Engineer: The target is ribonuclease H from Bacteroidota: MTATIYTDGSCHTQSLKGGWAAIIFVDDEKVVLTGEAFNTTHNRMELMAVIKAISYVQDKYSSITAMDIISDSQYVVGLADRREKLTAQHFTTKKGTEIRNADLVKTLLTYIAELPLTFTKVKAHQKKDNELNFNIEVDKLSRNIVRKP

The starting minibinder is: DEDLYDRAEDEEYVEEIEEIEAGGDYYTVHRLKDGRVFVFNMDDPDDIVVIDPAGESRRLTLAELRAQGDPAAIALALRNYGNHPLFLSDLSQ

Analyst: Nothing here is measured in a lab; every structure and every effect on binding is a computed prediction.

Engineer: With the starting design as the template, what does D25->R do, in the binder's second strand?

Analyst: It is predicted to diminish binding sharply. D25 forms a salt bridge with target K85, and the variant cannot be placed reliably on the target. Losing that charge pair may contribute in this template, but there are no trustworthy new contacts to test the idea.

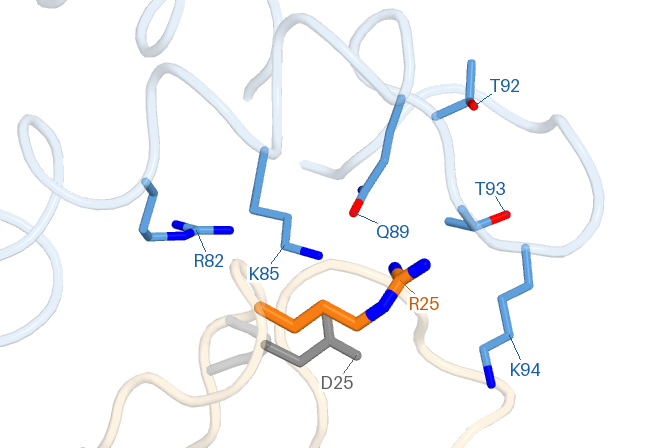
D25->R near target R82, K85 and Q89, with the old side chain gray, the new one orange and target residues blue. Throughout, dashed lines are the polar contacts of just the one model drawn; some don't hold up in repeat predictions, and the text doesn't count them.

Engineer: What about L91->M, in the fourth helix?

Analyst: Predicted binding is essentially unchanged. L91 rests against target L16, whereas the more flexible methionine finds no consistent partner, and binder Y26 also loses touch with target Y75. These contacts seem to count for little here. The template keeps L91.

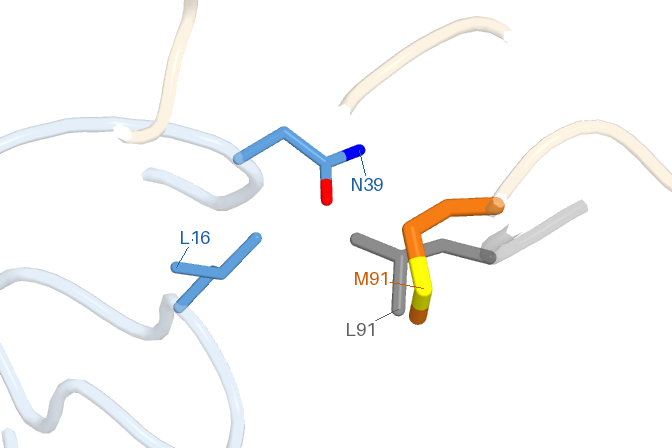
L91->M with target L16 and N39.

Engineer: And G82->D, in the loop after the third helix?

Analyst: This is predicted to diminish binding greatly. G82 only grazes target L16 and T41, and with aspartate no dependable complex emerges. The loop may rely on glycine's backbone freedom, or a charge may sit badly beside the hydrophobic leucine.

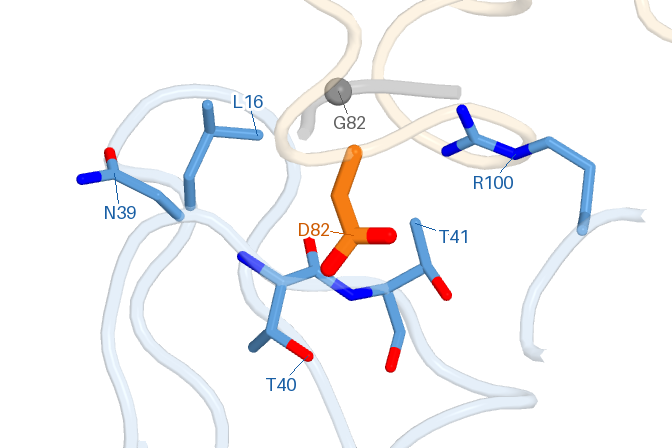
G82->D, laid onto the earlier pose, with target L16, T40 and T41.

Engineer: How does L78->Q + N83->D fare?

Analyst: The pair is predicted to boost binding and becomes the template. In the binder's loop, N83 lies against target N39, T40 and T41 and hydrogen-bonds to R100. D83 gives up N39 but keeps the threonines and forms a salt bridge with R100. In the third helix, Q78 skims target T13, as leucine does. Binder Y5 also gains target H12, while binder Y26 trades target Y75 for G78. The charge pair is a plausible cause, though neither substitution is tested alone.

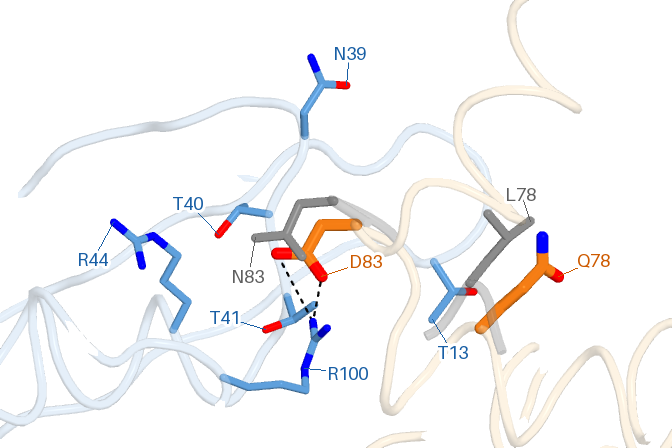
L78->Q + N83->D with target T13, T40, T41 and R100.

Engineer: What happens with L4->F, in the first helix?

Analyst: It makes no real difference to predicted binding. Neither side chain holds a lasting contact with the target, so the ring apparently has nothing to engage. L4 stays.

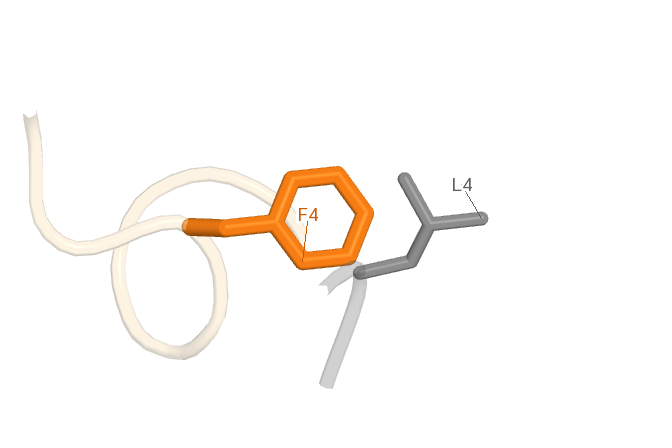
L4->F, with the old binder laid onto the new pose and no target residue close enough to draw.

Engineer: How about E19->L + N80->E?

Analyst: Together they are predicted to diminish binding, so neither is kept. E19, in the first strand, touches target Q74 and hydrogen-bonds to its backbone; leucine keeps the touch but cannot make the bond. N80, in the third helix, brushes target T41 and R100, and E80 brushes T41 and N43. Binder Y26 regains target Y75. The missing hydrogen bond could matter, but so could the added charge.

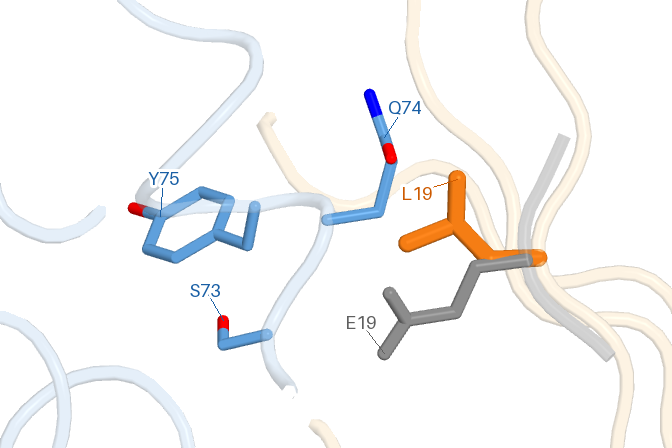
E19->L with target S73, Q74 and Y75.

Engineer: What comes of the loop substitutions D44->H + G82->S?

Analyst: They are predicted to diminish binding severely, and the template stands. D44 normally leans on target T93, and G82 lies just within reach of target L16 and T41. The variant has no credible binding position. Position 82 may dislike even a small, uncharged side chain, but the histidine could equally be responsible.

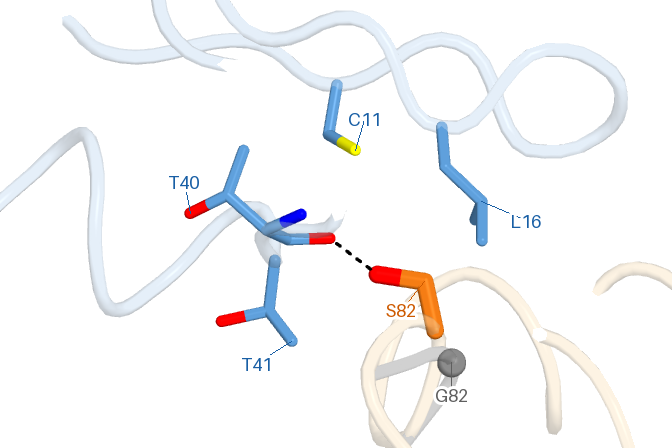
G82->S with target C11, L16, T40 and T41.

Engineer: And E9->F + D44->N?

Analyst: This variant is predicted to diminish binding and is set aside. E9, in the first helix, hydrogen-bonds to target Q14, while phenylalanine makes no persistent contact. N44 meets target T93 just as aspartate does. Binder Q78 settles against target T13, but binder E19 loses its hold on target Q74. The lost polar contacts are a likely cost, although removing the charge at 44 may add to it.

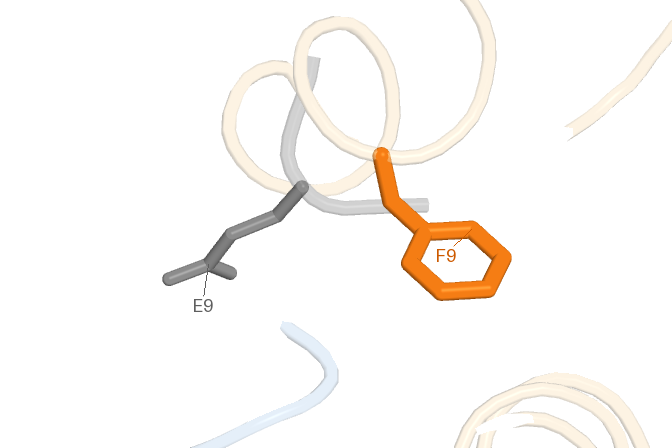
E9->F, with the old binder laid onto the new pose and no target residue near enough to show.

Engineer: What is the effect of Y5->F + D44->Y?

Analyst: The pair is predicted to diminish binding by a wide margin, and the template is unchanged. Y5, in the first helix, sits against target H12, and D44 against target T93. The variant's placement is too uncertain to read. Every replacement of D44 so far accompanies a decline, larger with rings, which hints at limited room, but each comes with another substitution.

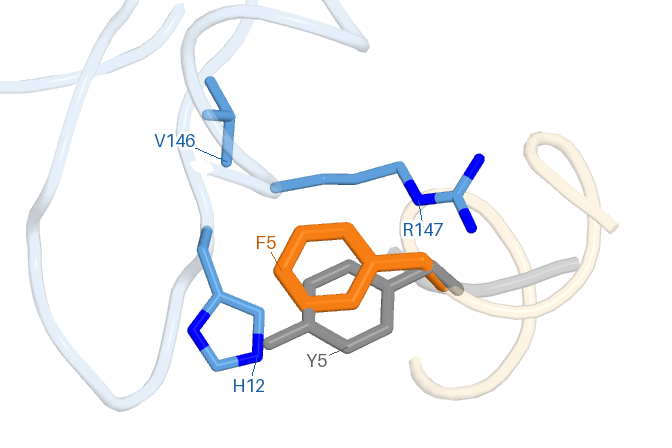
Y5->F with target H12, V146 and R147.

Engineer: What does D25->W + G82->F give?

Analyst: It is predicted to diminish binding, so it is not carried forward. W25 exchanges the salt bridge with target K85 for contact with Q89 and I99. F82 reaches target C11, T13, L16 and T41, so a large side chain can fit there, albeit in a shifted complex. Binder E21 gains target R82 and binder Y26 gains target Y75, but hydrogen bonds from binder E19 to target Q74 and binder G23 to target K85 disappear. The extra packing seems not to repay the lost polar contacts.

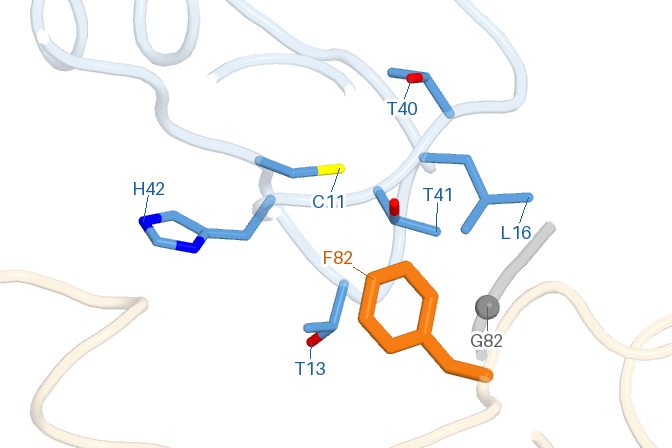
G82->F with target C11, T13, L16 and T41.

Engineer: And Y26->F, in the second strand?

Analyst: Removing that hydroxyl is predicted to boost binding, and this variant is the new template. Y26 hydrogen-bonds to the backbone of target G78 and lies against G78 and R82. F26 instead nestles against target Q74 and Y75, on a helix. Binder E21 gains target R82, and binder Q78 hydrogen-bonds to the backbone of target T13, while binder M42 loses target Y75. Without a hydroxyl to satisfy, the ring may be free to find a better seat.

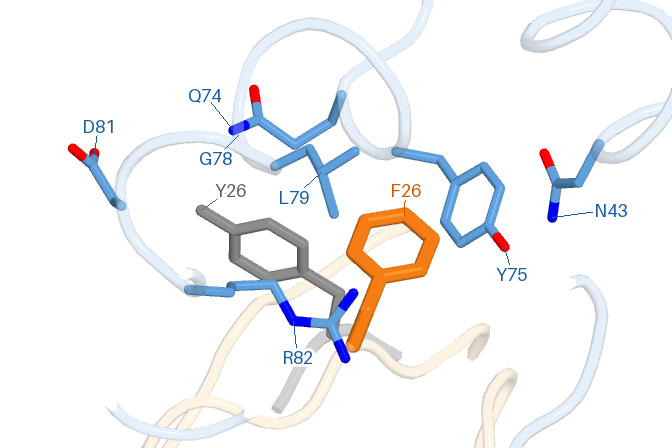
Y26->F with target Q74, Y75, G78 and R82.

Engineer: How does E19->K + D25->H turn out?

Analyst: The prediction is that it diminishes binding, so the template stays. K19 contacts target Q74, which E19 now only brushes. H25 gives up the salt bridge with target K85 for glancing contacts with R82, Q89, T92, T93 and I99, and binder G23 loses its backbone hydrogen bond to K85. Histidine seems to offer nothing firm in return, though the charge reversal at 19 may also count.

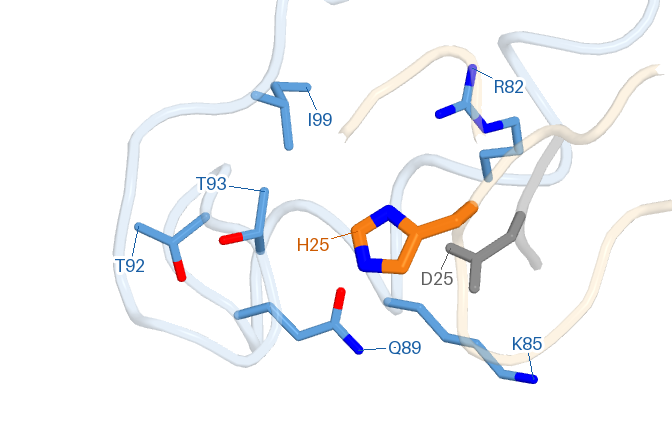
D25->H with target R82, K85, Q89, T92, T93 and I99.

Engineer: What about Q78->H + H84->D?

Analyst: These are predicted to diminish binding, and both are dropped. H78 preserves the hydrogen bond to the backbone of target T13 but leans on L16 instead of T13. In the loop, H84 grazes target R100, whereas D84 finds no stable partner. Binder D46 gains a salt bridge with target K95 and binder R79 meets target T13, while binder E21 loses target R82. The contacts do not clearly explain the decline.

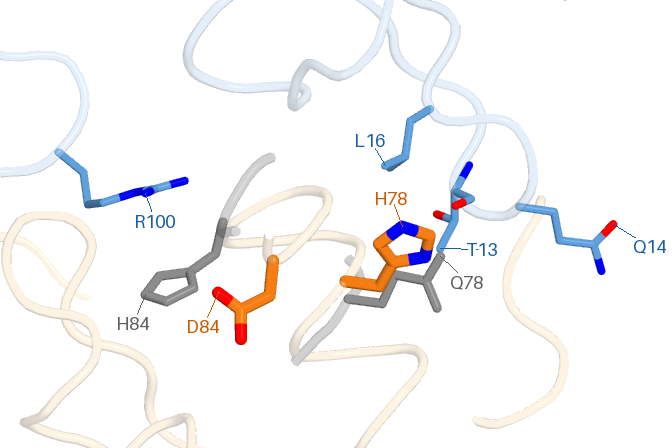
Q78->H + H84->D with target T13, Q14, L16 and R100.

Engineer: And D25->R + M42->Q?

Analyst: This combination is predicted to boost binding and takes over as the template. R25 forgoes the salt bridge with target K85, but stretches along Q89 and T93 and hydrogen-bonds to Q89 and the backbone of T92. Binder G23 switches its backbone hydrogen bond from target K85 to Q89. In the loop, M42 only skims target N43, Y75 and R100, whereas glutamine's amide hydrogen-bonds to N43.

Engineer: How does that square with D25->R in the starting design?

Analyst: There, alone, it is predicted to diminish binding sharply, so context evidently matters. Q42 or the substitutions adopted in between may support an arrangement in which arginine finds new partners. Neither member of this pair can be credited separately.

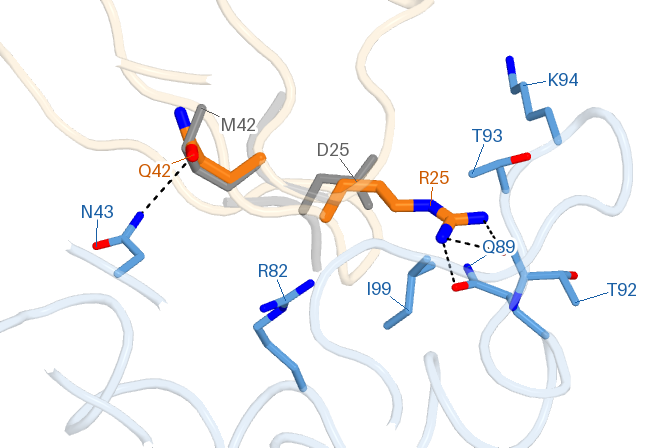
D25->R + M42->Q with target N43, Q89, T92 and T93.

Engineer: What does H84->N do?

Analyst: It is predicted to diminish binding, so H84 stays. Histidine grazes target R100, while asparagine grazes Q14 and L16 in a shifted complex. Binder Y81 gains a backbone hydrogen bond to R100, but binder D83 loses both its salt bridge with R100 and its contact with target T40 and T41. With both replacements at 84 accompanying declines, histidine may help position this loop despite touching the target so lightly.

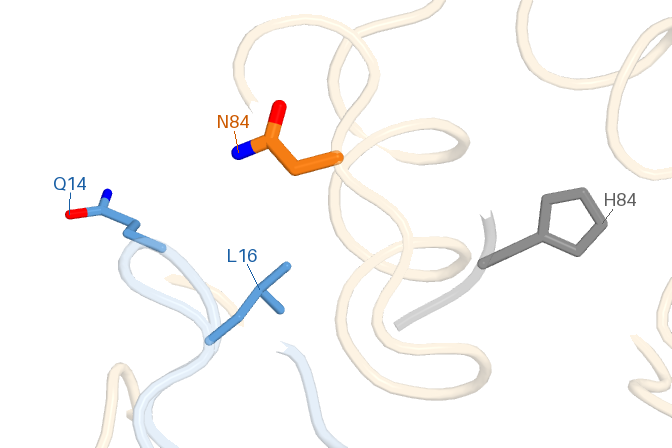
H84->N, with the old binder laid onto the new pose, beside target Q14 and L16.

Engineer: Which design is best overall?

Analyst: The one carrying D25->R + Y26->F + M42->Q + L78->Q + N83->D, predicted to bind far better than the start, with a confidently modelled interface: DEDLYDRAEDEEYVEEIEEIEAGGRFYTVHRLKDGRVFVFNQDDPDDIVVIDPAGESRRLTLAELRAQGDPAAIALAQRNYGDHPLFLSDLSQ

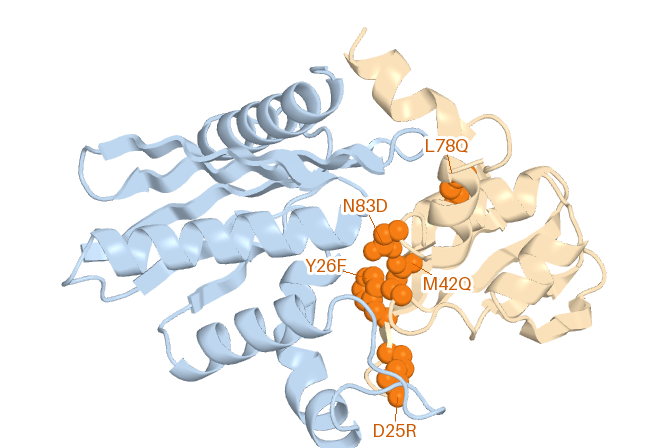
The final complex, with the target pale blue, the binder pale orange and side chains that differ from the start as orange spheres.

Engineer: What does this target want from a binder?

Analyst: The predictions favor acidic side chains facing its basic residues: binder D83 at target R100, D43 at R82, D46 at K95, and E2 at R143 and R147. Around target R100, they also favor the backbone hydrogen bond from binder D43 and close contact from binder P45 and Y81.

They favor an aromatic ring without a hydroxyl at binder position 26, against target Q74 and Y75, the only gain traced to a single substitution. The polar patches suit hydrogen-bonding partners: binder E9 and Q78 near target T13, Q42 at target N43, and, in this final setting, R25 at target Q89 and T92.

They favor keeping binder G82, H84 and, less certainly, D44. They disfavor variants that trade hydrogen bonds for hydrophobic bulk or give up the salt bridge with target K85 without firm replacements, and they show no benefit from the hydrophobic swaps at binder positions 4 and 91.